# Substitutions in a nanobody designed against a MADF domain-containing protein

The target was a MADF domain-containing protein from *Araneus ventricosus*, possibly a single domain of it.

Target sequence: MACKFDVTVLCELVEARPCLWDKRSASYKNEVVRERSWEEIFTFLDDEYDAKTSSEKKETGEKIMNKWTNIRDAFIRSLKSKSGQAAKKKLHLS

Starting nanobody, numbered sequentially along the chain: QVQLQESGGGLVQAGGSLRLSCAASGSVSSSDIMGWYRQAPGKQREFVAISKKDRTAPAGSVKGRFTISRDNAKNTVYLQMNSLEPEDTAVYYCNVRTESGDYWGQGTQVTVSA

Computed backbone of the complex, before any changes:
């Protein structure tokens, strides 16, 4: 069965990890820190993640990261027709 | 159904500490997500911290100052707030997310004076 997770929780988990979105952060370009941050998100969202094979972990990780990319891209598109301080904050999270 | 009772809010001087508690009654398991959000006057509600089982995720703005913890035997989540700043002044809401729905407390006021 497909892994299911709350989109709002995904956004909050990414916000909690500046290395994934804050270009000013020293860790933003640190591949090791970013990979570990994503692993924490996968483990938080998927109760069975740690027991999965390497192939299953890769599949789960790709699904979650793709979902984040789609959320971020859709949010950016909605900003082009509107403005606001809250929208600018969400843009920085992407 | 889940009912939430928040406590621990109040007035504190900058640099001080507060500990918020939120007791949940009803059907809550350790796999459900419990957390804290806050809303200052004229601002949108802001994520503060969430927990699931033994995992936690504080917001970047409070990382290092606020700690979320959880007592699954009591279905209670805590927010330890240290090094409080006037910018932390807000109504703090407890939230529980279950398969049956999202539940919110009534909120507890935290006021940090300079």
């Amino acid at each position: 069965m497909a892994c299911k997770f709350d989109v709002t929780v995904l956004c909050e988990l990414v916000e909690a990890r500046p290395c994934l979105w804050d270009k000013r952060s020293a860790s933003y370009k640190n591949e090791v820190v970013r990979e570990r941050s994503w692993e924490e998100i996968f483990t938080f969202l998927d109760d069975e993640y740690d027991a999965k094979t390497s192939s299953e972990k890769k599949e789960t990780g790709e699904k979650i990261m793709n979902k984040w990319t789609n959320i971020r891209d859709a949010f950016i598109r909605s900003l082009k027709s509107k403005s606001g301080q809250a929208a600018k904050k969400k843009l920085h999270l992407s | 159904q889940v009912q939430l009772q928040e406590s621990g809010g109040g007035l504190v001087q900058a640099g001080g500490s507060l500990r918020l508690s939120c007791a949940a009654s009803g059907s809550v398991s350790s796999s459900d997500i419990m957390g804290w959000y806050r809303q200052a006057p004229g601002k949108q509600r802001e994520f503060v911290a969430i927990s699931k089982k033994d995992r936690t995720a504080p917001a970047g703005s409070v990382k290092g100052r606020f700690t979320i913890s959880r007592d699954n035997a009591k279905n209670t989540v805590y927010l330890q707030m240290n090094s409080l700043e006037p910018e932390d002044t807000a109504v703090y809401y407890c939230n529980v997310r279950t398969e049956s729905g999202d539940y919110w407390g009534q909120g507890t006021q935290v006021t940090v004076s300079a």

All structures and outcomes below were computed rather than measured, and real binding may differ.

## Position 55 of CDR2 and position 102 of CDR3

The first mutant, Arg55Val in the nanobody's CDR2, left computed binding about the same. Arginine had lain against the target's Thr43 and Phe44, with a hydrogen bond to the Thr43 backbone and a salt bridge to Asp47. Valine kept only the Phe44 contact, which suggested that the polar interactions added little net benefit. The starting design remained the parent, the best design so far and the basis of the next mutant.

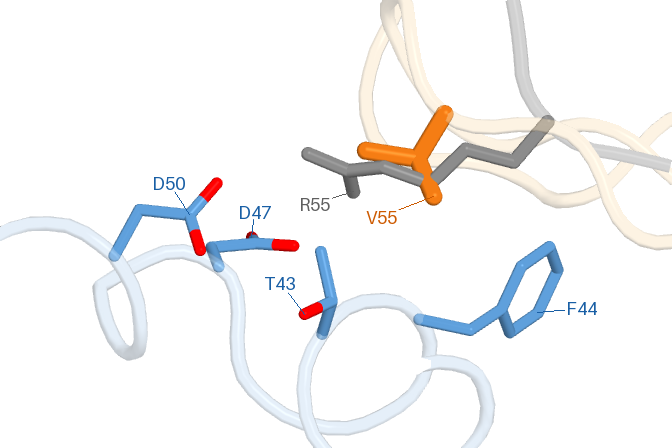
Arg55Val beside the target's Thr43, Phe44 and Asp47, with the old side chain gray, the new one orange and target residues blue. The close-ups each come from a single predicted structure, whose polar contacts are dashed; the text follows the consensus of the predictions, so the two can differ.

Asp102Ser in CDR3 was predicted to strengthen binding. Neither residue made a steady contact with the target, so the contacts did not explain the gain. Removing a negative charge may have helped near a site rich in acidic residues. This mutant became the parent.

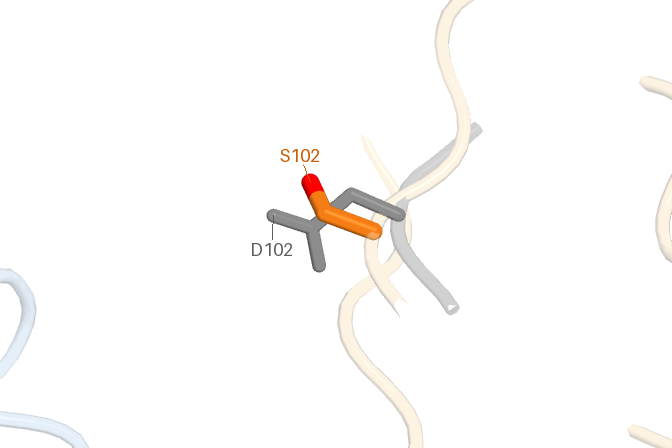
Asp102Ser, with no target residue close enough to be drawn.

With Arg55Met, the modelled interface improved, and the substitution was carried forward. In the parent, Arg55 now rested on the target's Thr43 and Phe44 without its earlier polar bonds. Methionine reached both residues too, and its long, uncharged side chain probably suited the threonine methyl group and the aromatic ring better.

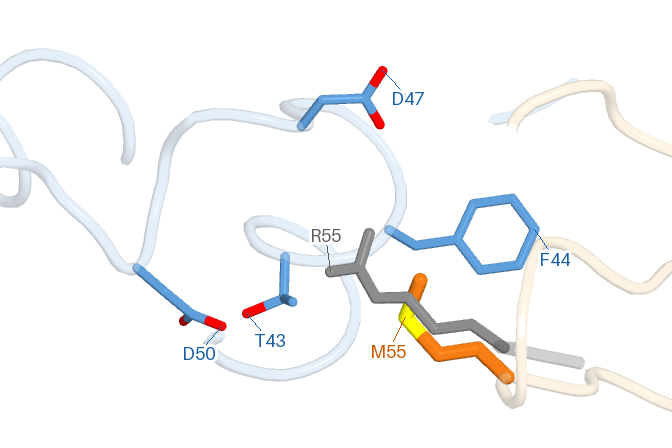
Arg55Met near the target's Thr43, Phe44 and Asp47.

## CDR2 positions 50, 51 and 57

Ala57Tyr was expected to give a weaker binder and was not kept. Alanine had only grazed the target's Leu13, Ala16 and Arg17. Tyrosine pressed against all three, reached Glu40 and Phe44, and formed a hydrogen bond to Arg17. Despite these added contacts, the ring may have been too bulky to fit without disturbing the surrounding interface.

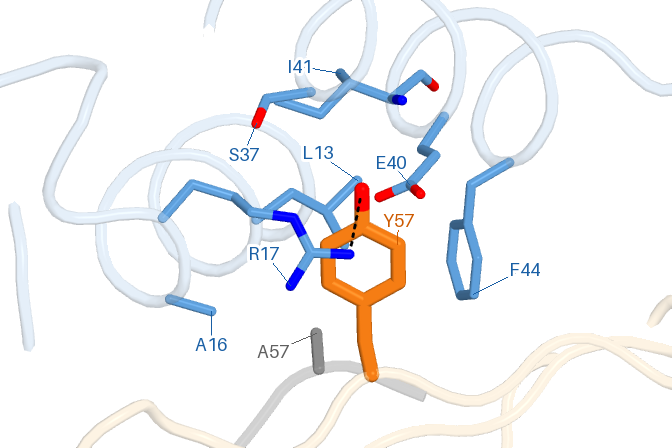
Ala57Tyr among the target's Leu13, Ala16, Arg17, Glu40 and Phe44.

Ser51Asn made no appreciable difference to predicted binding, and the parent was retained. Both polar side chains made only marginal contact with the target's Phe44, consistent with a position at the fringe of the interface.

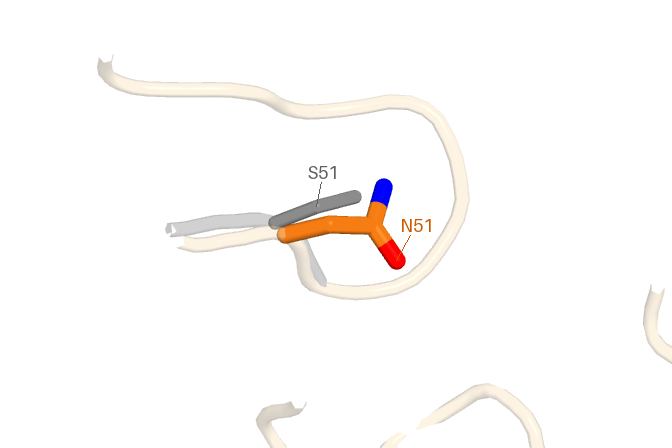
Ser51Asn, with no target residue within drawing range.

Computed binding fell sharply with Ile50Arg, which was discarded. Isoleucine had sat against the target's Leu13 and Phe44, whereas the mutant could not be placed on the target with confidence. A long, charged side chain was probably a poor match for this hydrophobic patch.

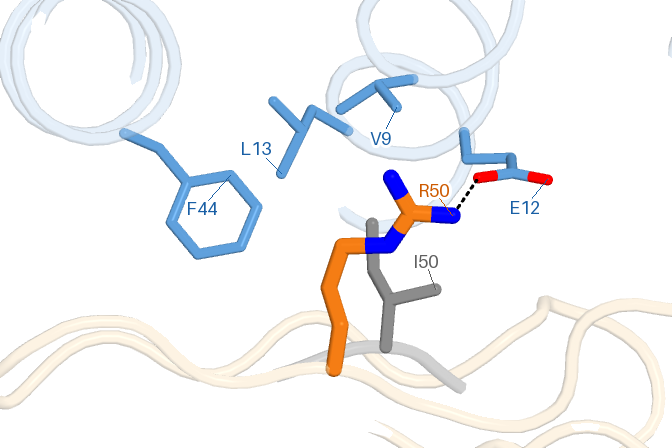
Ile50Arg with the target's Val9, Glu12, Leu13 and Phe44.

The modelled interface deteriorated markedly with Ala57Leu, so alanine stayed. Leucine turned alanine's faint contacts with the target's Leu13 and Ala16 into close packing, but no longer touched Arg17. Together with the tyrosine result, this suggested that position 57 had little room for a large side chain, even a hydrophobic one.

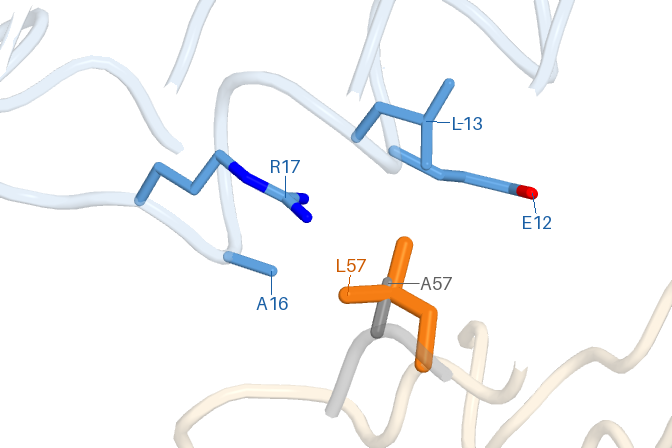
Ala57Leu facing the target's Glu12, Leu13, Ala16 and Arg17.

## CDR1 and the lysines of CDR2

Ile33Leu in CDR1 was predicted to weaken binding greatly and was dropped. Both isomers lay against the target's Val9 and Phe44, so the residues contacted did not account for the loss. Isoleucine branches closer to the backbone, and that shape may have fitted the patch or supported the loop better.

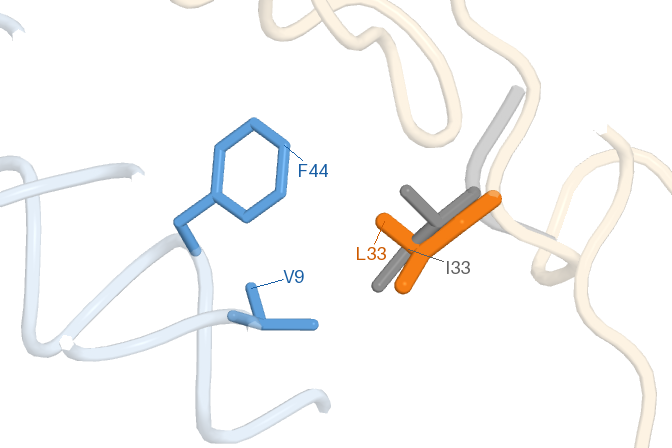
Ile33Leu next to the target's Val9 and Phe44.

Ser31Ala, also in CDR1, was expected to bind about as well as the parent and was not adopted. Serine and alanine each just brushed the target's Asp47, so the hydroxyl group appeared to contribute little.

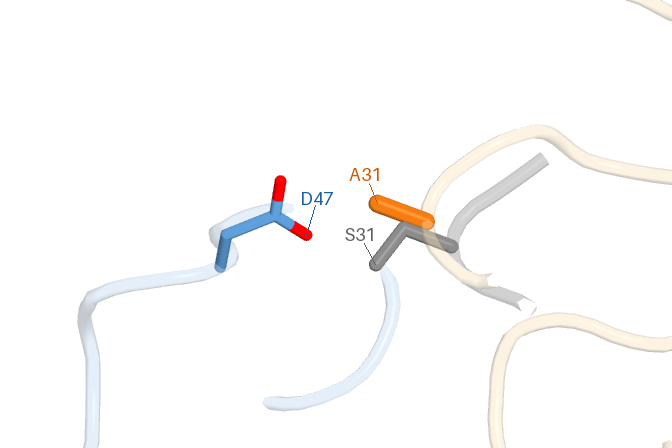
Ser31Ala near the target's Asp47.

Computed binding went down with Lys53Glu in CDR2, and lysine was retained. It had formed a salt bridge with the target's Asp47, whereas glutamate placed a negative charge beside that same carboxylate. Exchanging attraction for repulsion was the likely cause.

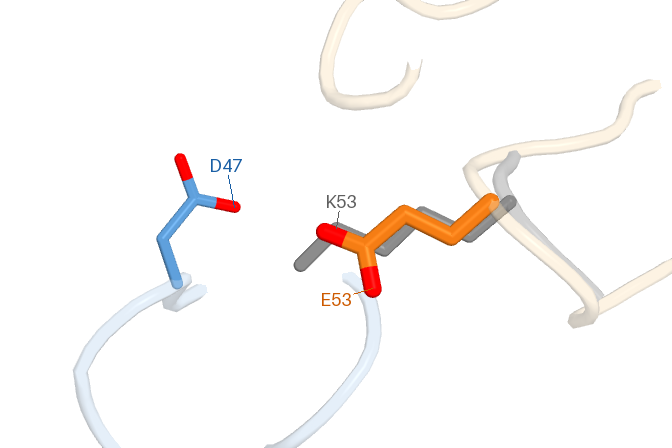
Lys53Glu opposite the target's Asp47.

Lys52Tyr was expected to be a far weaker binder and was set aside. Lysine had lain along the target's Phe44, donated a hydrogen bond to its backbone and paired with Asp47. The mutant gave no reliable binding geometry. Tyrosine offers a packing surface, but presumably could not replace a flexible chain whose charged tip served both the backbone and the carboxylate.

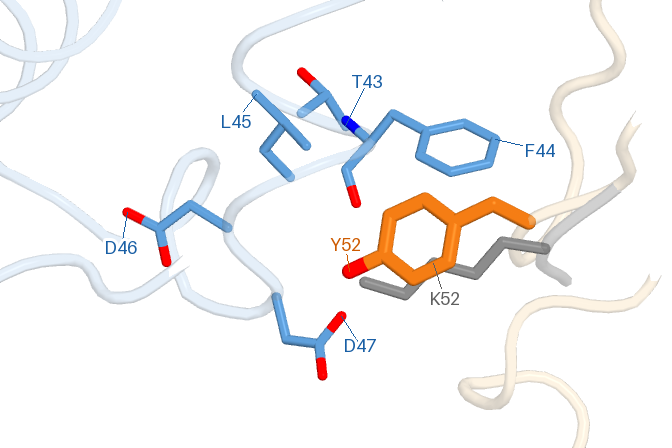
Lys52Tyr laid onto the parent's pose, beside target residues Thr43 to Asp47.

## CDR2 and position 97 of CDR3

Ser51Val and Arg97Lys, introduced together, improved the modelled interface, and both passed into the new parent. Valine, like serine, scarcely reached the target's Phe44. In CDR3, lysine preserved arginine's contact with the target's Val9 but lost its salt bridge to Glu12. The contacts offered no clear reason for the gain, and neither substitution was tested alone, so it could not be assigned to either.

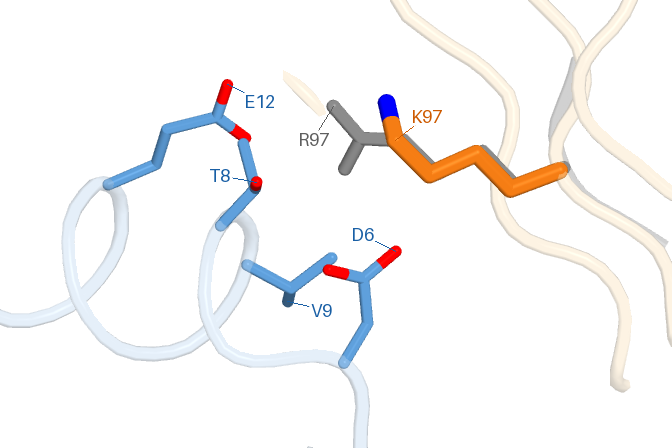
Arg97Lys with the target's Asp6, Thr8, Val9 and Glu12.

Pro58Tyr in CDR2 was predicted to strengthen binding and was carried forward. Proline and tyrosine both made only glancing contact with the target's Ala16, leaving the gain unexplained by direct interactions. Removing proline's constraint on the backbone may have let the loop settle more favorably.

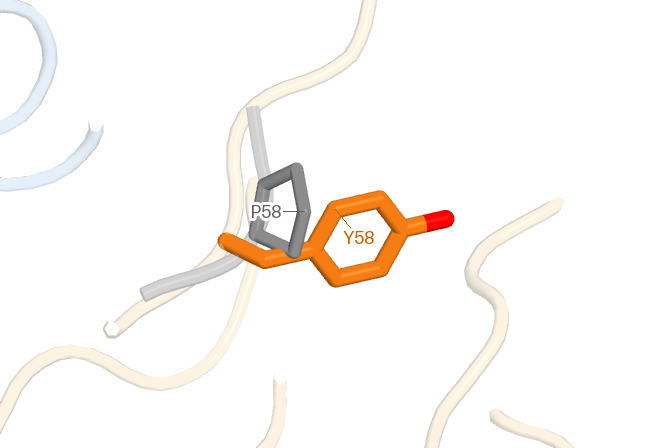
Pro58Tyr, with no target residue near enough to be shown.

Combining Ile50Arg with Ala57Pro drove computed binding far down, and neither was kept. Arg50 gave up isoleucine's packing on the target's Phe44 and formed a salt bridge with Glu12. Pro57 lay against the target's Leu13 and Phe44, where alanine had only skimmed Leu13, Ala16 and Arg17. The nanobody's Lys97 also gained a salt bridge to the target's Asp6. Because Ile50Arg had already been damaging alone, it probably contributed again despite the new charge pairs, while the effect of proline remained unresolved.

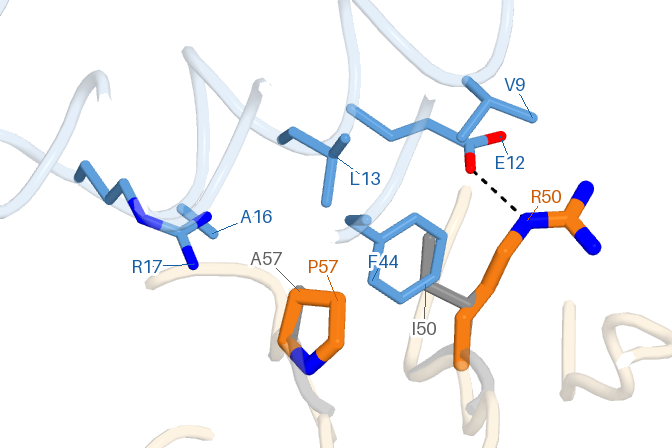
Ile50Arg and Ala57Pro facing the target's Glu12, Leu13, Ala16, Arg17 and Phe44.

Met55Val caused the modelled interface to deteriorate severely, so methionine remained. Methionine had covered the target's Thr43 and Phe44, while the shorter valine reached only Phe44. Valine had matched arginine in the starting design, but there it replaced a charged residue in a different background. The results at this position suggested that length and nonpolar character were most useful together.

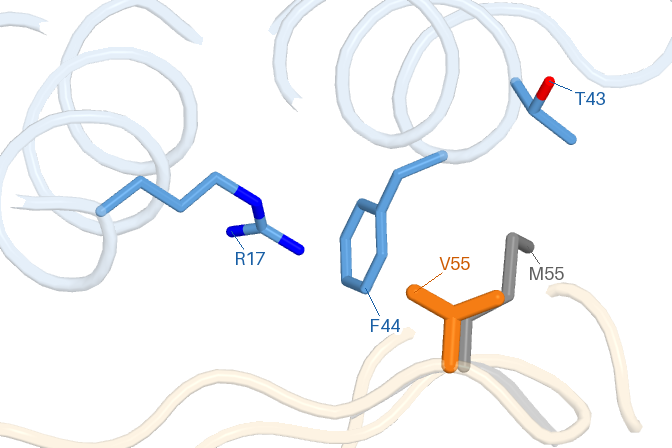
Met55Val near the target's Arg17, Thr43 and Phe44.

Lys52Tyr paired with Tyr58Gln was predicted to weaken binding drastically, and the parent stood. No trustworthy pose emerged in place of the one in which Lys52 engaged the target's Phe44 and Asp47 and Tyr58 grazed Ala16. Lys52Tyr alone had behaved similarly and could have accounted for the loss, so little could be concluded about glutamine.

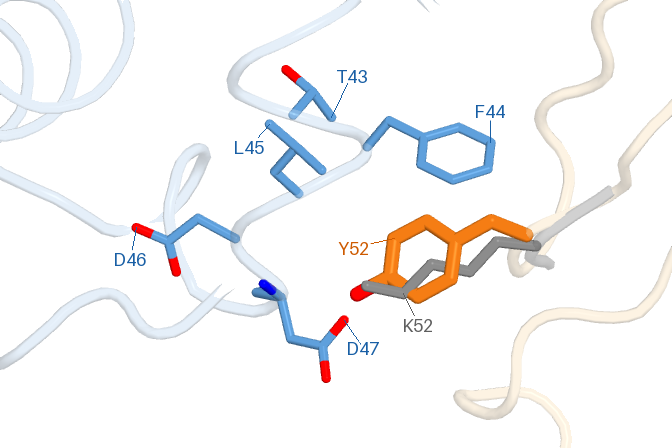
Lys52Tyr laid onto the parent's pose, with target residues Thr43, Phe44, Leu45, Asp46 and Asp47.

## The interface as a whole

The best design carried Ser51Val, Arg55Met, Pro58Tyr, Arg97Lys and Asp102Ser. It was expected to be a far stronger binder than the starting nanobody, and its interface was modelled with confidence.

Final sequence: QVQLQESGGGLVQAGGSLRLSCAASGSVSSSDIMGWYRQAPGKQREFVAIVKKDMTAYAGSVKGRFTISRDNAKNTVYLQMNSLEPEDTAVYYCNVKTESGSYWGQGTQVTVSA

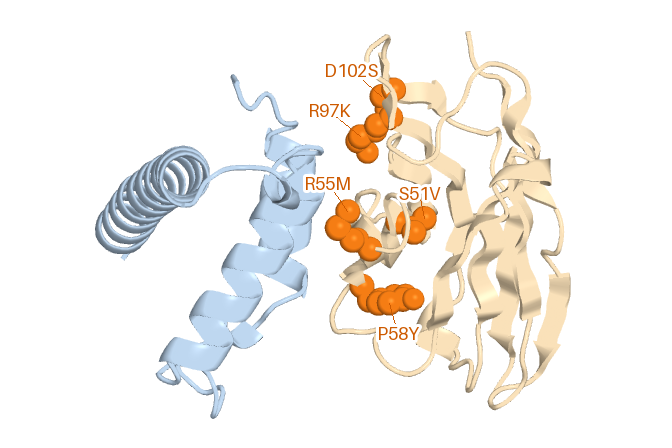
The whole final complex, with the target pale blue, the nanobody pale orange and the side chains that differ from the start as orange spheres.

The predictions favored nonpolar side chains of particular shapes around the target's Val9 and Phe44. On the nanobody, these were isoleucine at position 33 across both residues, isoleucine at 50 on Phe44, and methionine at 55 spanning Thr43 and Phe44. They also favored positive charge toward the target's Asp47, supplied by Lys53 and by Lys52, which additionally bound the side chain and backbone of Phe44.

Elsewhere, the nanobody's Lys97 rested on the target's Asp6 and Val9. Framework residues Tyr37 and Phe47 lay against the target's Glu12, with Tyr37 adding a hydrogen bond, although neither was varied. Tyrosine at 58 and serine at 102 were preferred despite little or no direct contact, and valine at 51 was supported only in combination with Lys97.

The predictions argued against bulky residues at nanobody position 57, arginine at 50, tyrosine at 52 and a negative charge at 53. They also disfavored leucine at 33 and shortening Met55 to valine. On this target, they favored well-fitted hydrophobic packing flanked by lysines near Asp47, and extra contacts or salt bridges did not by themselves improve a design.